The target is a bacterial DUF433 domain-containing protein.

Target sequence: MAKTSPVSVRLSPELLEEIEREARRTARPASRVIQSVLKEGVRMRRCPGIVFTAGPTGRRATVAGSGIDVWEVVRVYKSCKKDFAALSKALPQLSRPQLEAALYYYGCYPDEIEDRLKSEEESFNELSSRPFMQRFRV

Starting binder sequence: MSFLIELLGLANEKYRQKALVRVRALFDFYVSGKGKMSKEQLMDRMKFTVFRYLYASIKERERERERER

In silico complex, binder last:
Amino acid sequence: MAKTSPVSVRLSPELLEEIEREARRTARPASRVIQSVLKEGVRMRRCPGIVFTAGPTGRRATVAGSGIDVWEVVRVYKSCKKDFAALSKALPQLSRPQLEAALYYYGCYPDEIEDRLKSEEESFNELSSRPFMQRFRV
Amino acid sequence: MSFLIELLGLANEKYRQKALVRVRALFDFYVSGKGKMSKEQLMDRMKFTVFRYLYASIKERERERERER
């Protein structure tokens, strides 16, 4: 497929200023902010009920209005052997549409969610292995 | 609960406050009785939350020390 060329767009001065302000706030190049906002916007249009939030381990997909990340829903879903009824009982604060939105996002972007799950588990294990954590393992 | 609070004492103020807000919300939801969250499920979610924020605090501190060398 031959579509690897850059795409050019004209941005209004007002929008560019908003992008530059966000770049300064996050200490990121403006080009990276633009790429991120476009990706998130496209995904939010494809996956209703999903937003993107900053968290302790970076930006990620979150079920709108809940504070629960898509990867967290998927973690529970897998522990329930992908049984939706069991998932609903294990995450009772989420409505059926909220759970469905998370699983739909997972279906659309499975590699992203799987990579996040692996990263979060690795971080948890690394913290748990630190010597000062010895007192808290019991 | 007290061991999780003790762990969060190791985190810097920024991460500690964010984790406490989330842990409080989980606990309030559990005691409200509006869902069927078990005590085991509550504890697992609180523990994972504390660990995520503590880890972030520790990694930020480590990056700052590396920059100062």
């Amino acid at each position: 497929m031959a579509k690897t060329s850059p795409v050019s767009v004209r941005l209004s001065p007002e929008l560019l200023e908003e992008i530059e302000r966000e770049a300064r706030r996050t200490a990121r190049p403006a080009s990276r902010v633009i790429q991120s906002v476009l990706k998130e916007g496209v995904r939010m249009r494809r996956c209703p009920g999903i937003v993107f939030t900053a968290g302790p381990t970076g930006r990620r997909a979150t079920v709108a209005g809940s504070g629960i990340d898509v990867w967290e829903v998927v973690r529970v879903y897998k522990s329930c052997k992908k049984d939706f009824a069991a998932l609903s009982k294990a995450l009772p604060q989420l409505s059926r549409p909220q759970l469905e939105a998370a699983l739909y996002y997972y279906g659309c972007y499975p590699d992203e969610i799987e990579d996040r799950l692996k990263s979060e588990e690795e971080s948890f294990n690394e913290l748990s292995s630190r010597p000062f954590m010895q007192r808290f393992r019991v | 609960m007290s061991f999780l609070i003790e762990l969060l004492g190791l985190a810097n103020e920024k991460y500690r406050q964010k984790a406490l807000v989330r842990v409080r919300a989980l606990f309030d939801f559990y005691v409200s009785g509006k869902g069927k969250m078990s005590k085991e499920q509550l504890m697992d979610r609180m523990k994972f939350t504390v660990f995520r924020y503590l880890y972030a605090s520790i990694k930020e501190r480590e990056r700052e020390r590396e920059r100062e060398r």

All the structures and binding outcomes here were computed, and none was measured.

## Variant 1: R45Q + A56H

The binder with R45Q + A56H was predicted to outbind the starting design by a wide margin. Both swaps sat in the binder's third helix. R45 had rested against target L91 and hydrogen bonded to Q93; glutamine kept that bond and added one to the A90 backbone. Where alanine had simply touched target P56, histidine lay against T57 and hydrogen bonded to E120.

Binder Y15 and K18 also settled onto P56, with Y15 bonding to its backbone, while binder D44 lost its salt bridge to R75. The new hydrogen bonds plausibly helped, though neither swap could be credited alone. This became the running best.

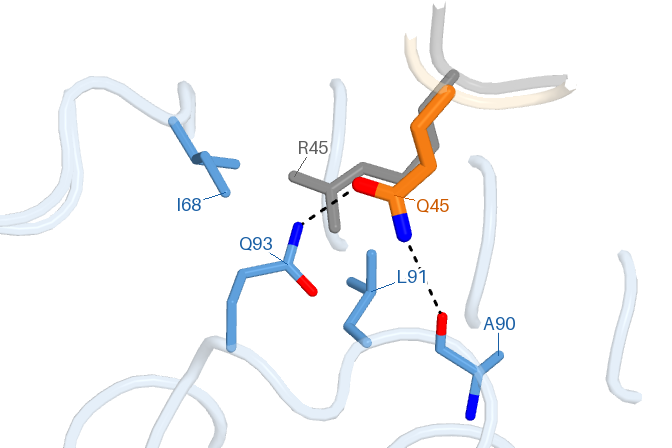
R45Q with target I68, A90, L91 and Q93, showing the old side chain in gray, the new one in orange and target residues in blue. These views use one predicted model apiece and draw its polar contacts as dashes; the discussion ignores those that don't recur across predictions.

## Variant 2: F48N

The computed verdict on F48N was reduced binding. In the third helix, F48 had nestled among target W71, E72, R75 and F124, whereas asparagine only grazed R75. A small polar side chain probably could not cover this partly aromatic surface, and F48 stayed.

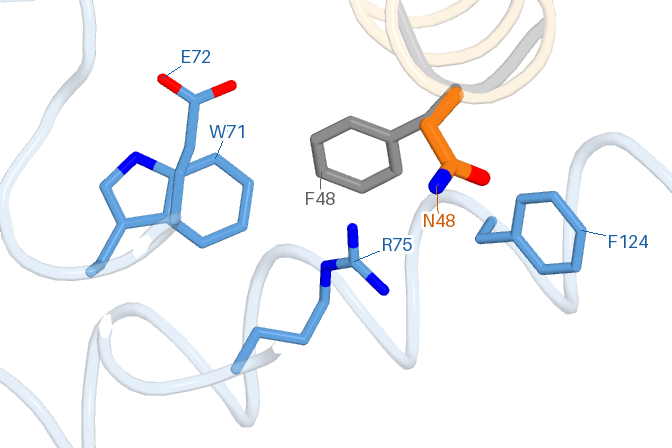
F48N with target W71, E72, R75 and F124.

## Variant 3: F3E + Y55F

Carrying F3E + Y55F, the binder was modelled as stronger than the running best. Position 3, in the first helix, touched target F136 with either side chain. In the third helix, Y55 had lain along target S123, E126 and L127, but phenylalanine sat against F124, L127, S128 and M133. Binder K59 picked up L127 as F51 and L54 let go of it.

Removing the hydroxyl may have let the ring settle into a greasier site, although F3E could also have contributed. Both swaps were carried forward.

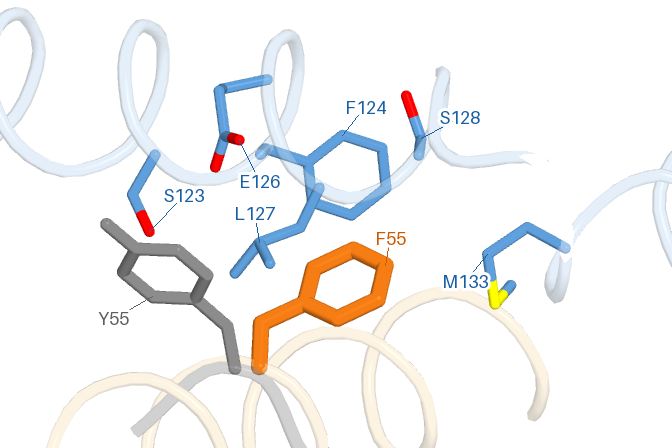
Y55F with target S123, F124, E126, L127, S128 and M133.

## Variant 4: K18F + F48L

The binder bearing K18F + F48L was predicted to stick to the target far worse than the running best. Position 18, in the second helix, touched target P56 before and after. L48 lost the ring's contact with W71 and scarcely reached R75 and F124, while binder F55 slipped off F124 and S128. Taken with F48N, this suggested that position 48 needed a broad ring as well as hydrophobicity, though K18F might share the blame. Neither swap was kept.

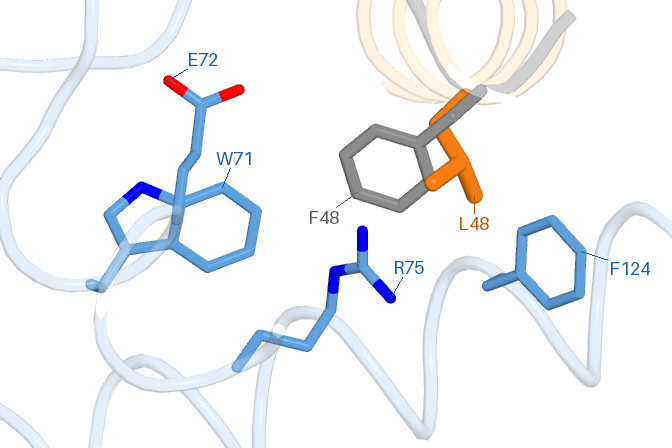
F48L with target W71, E72, R75 and F124.

## Variant 5: Y15I

With Y15I, predicted recognition of the target deteriorated sharply. From the second helix, Y15 had both leaned on target P56 and hydrogen bonded to its backbone. Isoleucine, shorter and with no side-chain donor, made only glancing contact, and binder K14 and K18 also came away from the proline. The tyrosine seemed to anchor this stretch of helix to the target loop, and it stayed.

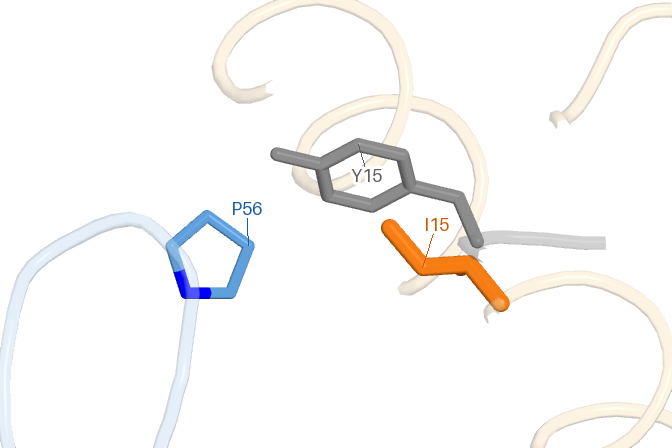
Y15I with target P56.

## Variant 6: F29L + E62Q

In silico, the F29L + E62Q variant's affinity fell far below that of the running best. F29, in the second helix, had covered target P92 and Q93, and E62, in the third, had formed a salt bridge with R130. The variant could not be placed reliably on the target, so its contacts offered no explanation. Losing the ring, the charge or both could have been responsible, and the pair was dropped.

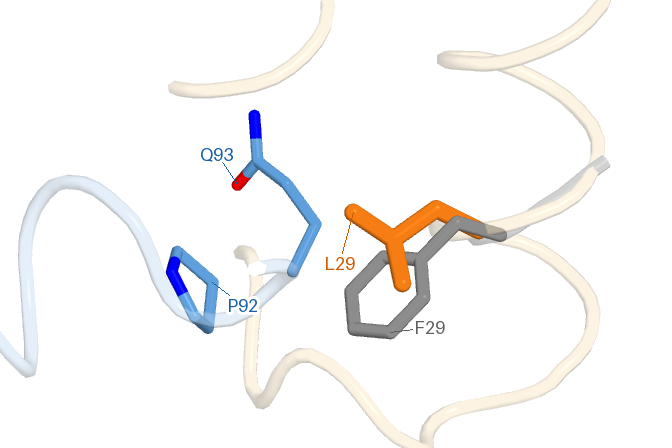
F29L with target P92 and Q93, with the variant superimposed on the earlier design's pose.

## Variant 7: R52N + F55E

The binder with R52N + F55E was expected to underperform the running best badly. In the third helix, R52 had lain against target W71, and F55 against F124, L127, S128 and M133. Again, no trustworthy bound arrangement emerged. A carboxylate would be costly to bury in the F55 site, and asparagine lacks arginine's reach and charge, but these were only chemical inferences. Neither swap was adopted.

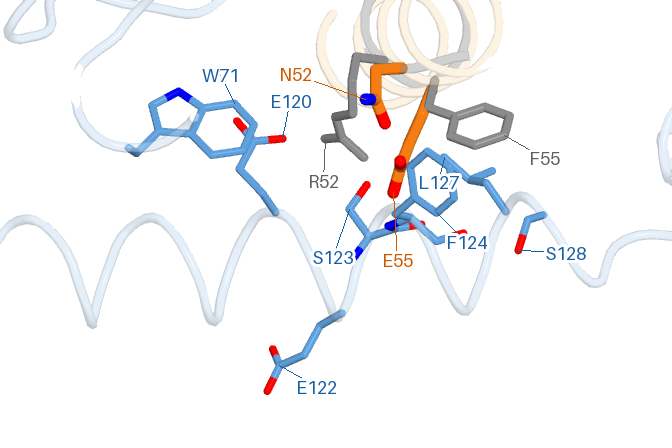
R52N + F55E overlaid on the earlier design's pose, with target W71, E120, E122, S123, F124, L127 and S128.

## Variant 8: Q41N

The computed verdict on Q41N was improved binding. Q41, in the third helix, had hydrogen bonded to the backbone of target K89, and asparagine bonded to that of A90 instead. Farther along the helix, binder I58 gained contact with L127. The shorter amide may have fitted the gap better while having less flexibility to lose on binding. This became the running best.

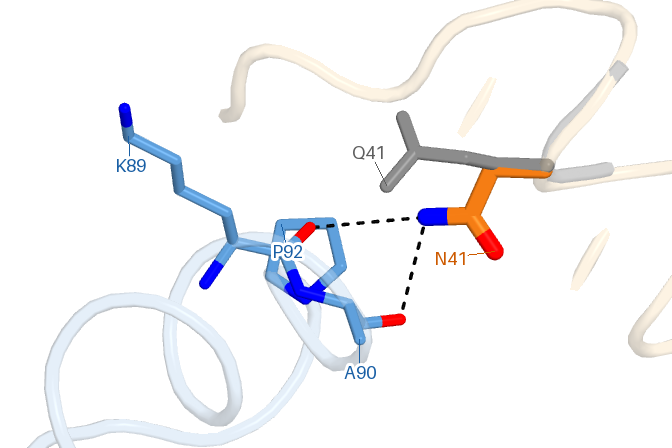
Q41N with target K89, A90 and P92.

## Variant 9: L10M + F55Y

Carrying L10M + F55Y, the binder was predicted to be weaker than the running best. In the first helix, methionine reached target F132, where L10 had made no consistent contact. Tyrosine at 55 returned to S123, E126 and L127, giving up F124, S128 and M133, and binder I58 and K59 lost L127. That reversed the ring's move in variant 3, making F55Y the likelier culprit. Both swaps were discarded.

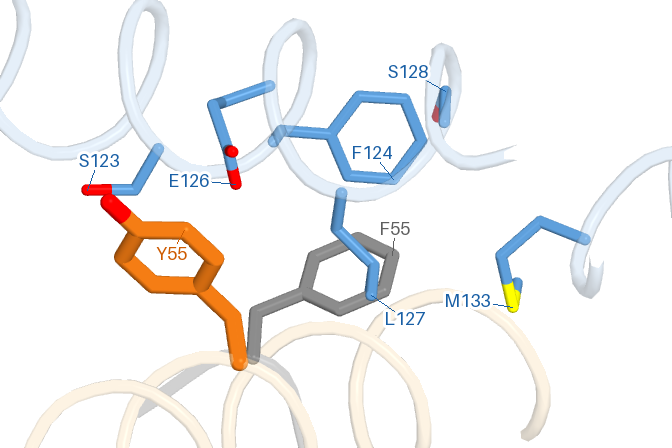
F55Y with target S123, F124, E126, L127, S128 and M133.

## Variant 10: F51Y

The binder bearing F51Y was modelled to stick about as well as the running best. Either ring at this third-helix position rested on target F124 and M133, so the hydroxyl apparently had room but added little. F51 was retained.

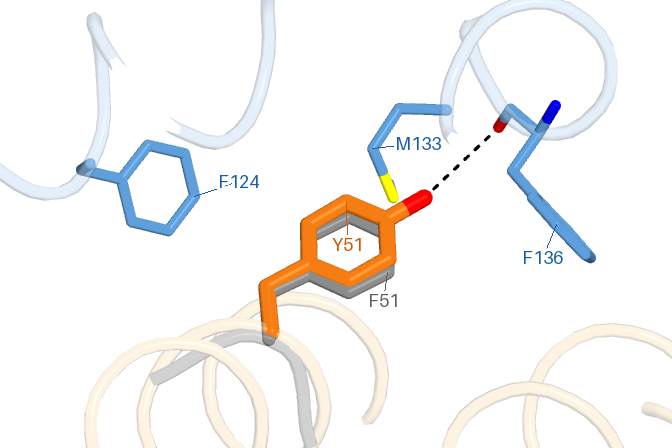
F51Y with target F124, M133 and F136.

## Variant 11: F51Y + F55Y

With F51Y + F55Y, predicted recognition of the target worsened. Y51 kept target F124 and M133, added L127 and hydrogen bonded to the F136 backbone. Y55 again left F124, S128 and M133 for the S123 side, this time bonding to E126, and binder I58 and K59 again lost L127.

Since F51Y alone had been neutral, the decline pointed to F55Y. The new hydrogen bonds apparently did not repay the lost hydrophobic packing, and both phenylalanines stayed.

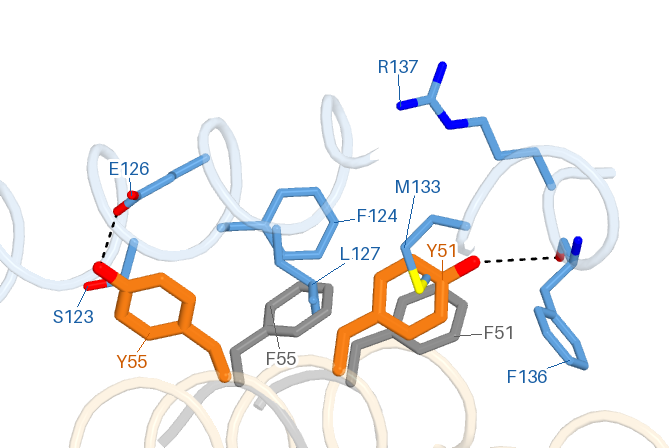
F51Y + F55Y with target S123, F124, E126, L127, M133, F136 and R137.

## Variant 12: F29N + H56A

In silico, the F29N + H56A variant's affinity declined steeply relative to the running best. N29 only brushed target P92 and Q93, which phenylalanine had covered. Binder A56 touched target P56 but lacked histidine's contact with T57 and its bond to E120. Binder K14 and K18 left the proline, and Y15 lost its backbone bond, undoing gains from variant 1. Either swap could have driven the loss, and neither was kept.

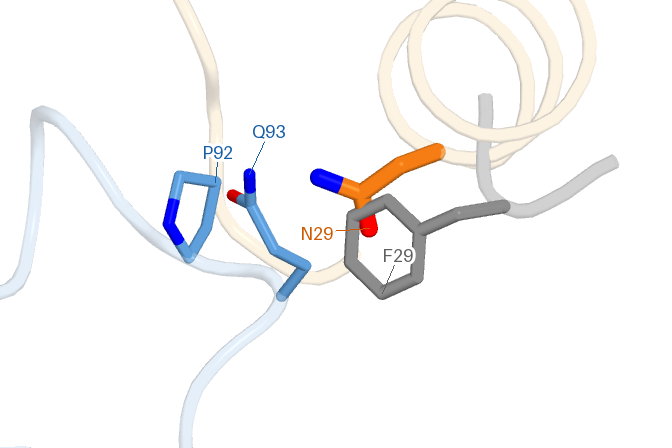
F29N with target P92 and Q93.

## Variant 13: H56Q + E62Q

The binder with H56Q + E62Q was predicted to fall far short of the running best. Like alanine, glutamine at 56 lay against target P56 in place of T57 and E120, and the same K14, Y15 and K18 contacts vanished. That repetition suggested histidine helped seat the binder's second helix on this loop. Neutral Q62 also lost the salt bridge and hardly met target R130, so the cost could not be assigned to one swap. The running best stood.

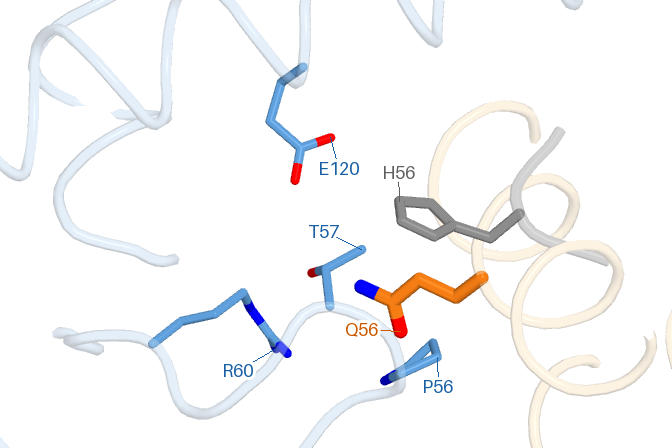
H56Q with target P56, T57, R60 and E120.

## Variant 14: Y15H + E62L

The computed verdict on Y15H + E62L was reduced binding. H15 preserved both the packing on target P56 and the bond to its backbone, as a ring with a donor can. L62 traded the R130 salt bridge for faint contact with L127 and R130. The binder's first helix also loosened, with E3 losing F136, E6 losing R135 and L7 losing M133. The missing charge was a plausible cause, though Y15H could not be cleared. Neither swap was carried forward.

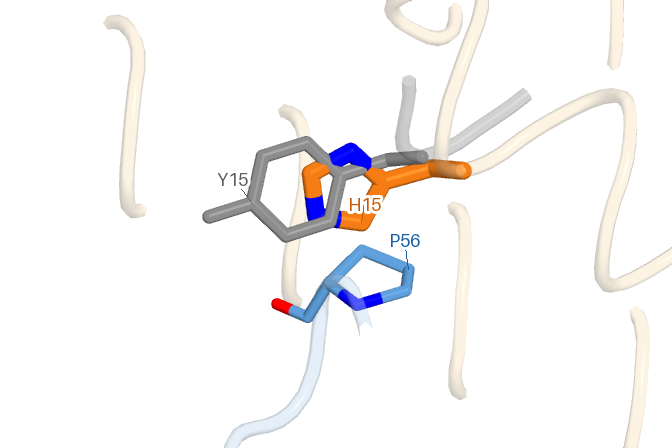
Y15H with target P56.

## Variant 15: L7I + F29K

Carrying L7I + F29K, the binder was expected to be much weaker than the running best. In the first helix, I7 kept target F136 but lost M133, perhaps because it branches closer to the backbone than leucine. K29 kept Q93 but lost P92, lacking a flat face to lay on the proline. Binder F48 also lost F124, and F55 lost S128. The two effects could not be separated, and both swaps were dropped.

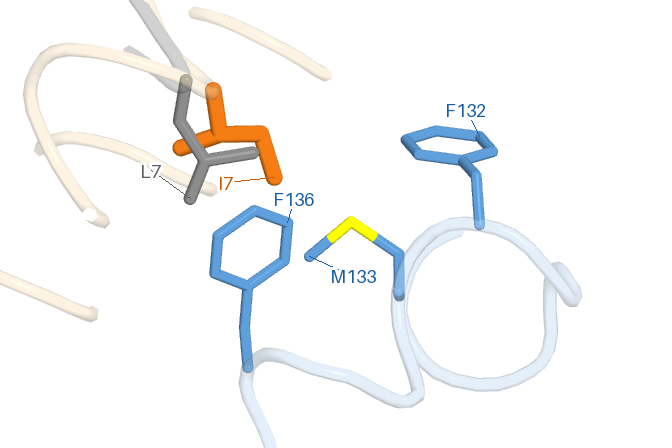
L7I with target F132, M133 and F136.

## Variant 16: R52I + Y53L

The binder bearing R52I + Y53L was predicted to stick far worse than the running best. In that design, R52 had lain against target W71 and T57, hydrogen bonded to T57 and formed salt bridges with D69 and E72, despite the nearby positive charges of R60 and R116. Isoleucine merely skimmed E120 and F124. Next along the third helix, L53 lost tyrosine's contact with T57, and the second helix's hold on P56 weakened too. Losing arginine's polar network probably mattered, but Y53L may have contributed, and neither swap was kept.

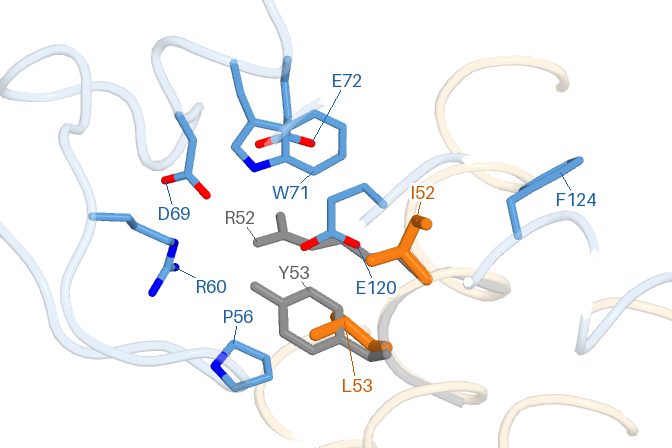
R52I + Y53L with target P56, R60, D69, W71, E72, E120 and F124.

## What the predictions favor

The overall best was variant 8, which carried F3E + Q41N + R45Q + Y55F + A56H and was predicted to bind far better than the start, with a confidently modelled interface.

Final binder sequence: MSELIELLGLANEKYRQKALVRVRALFDFYVSGKGKMSKENLMDQMKFTVFRYLFHSIKERERERERER

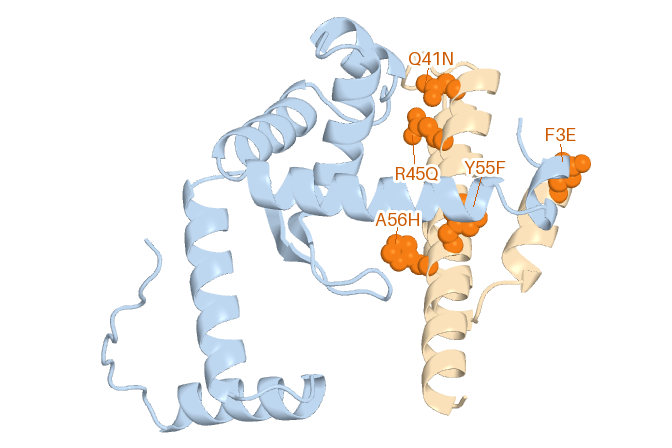
The whole final complex, with the target in pale blue, the binder in pale orange and side chains that differ from the start as orange spheres.

The predictions favored an aromatic core on the binder's third helix: F48 against target W71, R75 and F124, phenylalanine or tyrosine at 51 against F124 and M133, and F55 against F124, L127, S128 and M133. Around it, they favored a ring with a hydrogen bond donor at 15, best supported as tyrosine, on target P56, and the short amide N41 on the A90 backbone.

Other preferences rested on combined swaps and were less certain: Q45 for target A90 and Q93, H56 for T57 and E120, F29 over P92, L7 against M133 and F136, R52 for acidic D69 and E72, and E62 opposite R130.

The changes to avoid, by these predictions, were removing the rings at binder positions 15, 29, 48 or 56, giving up the charges at 52 or 62, and putting a hydroxyl or a negative charge at 55.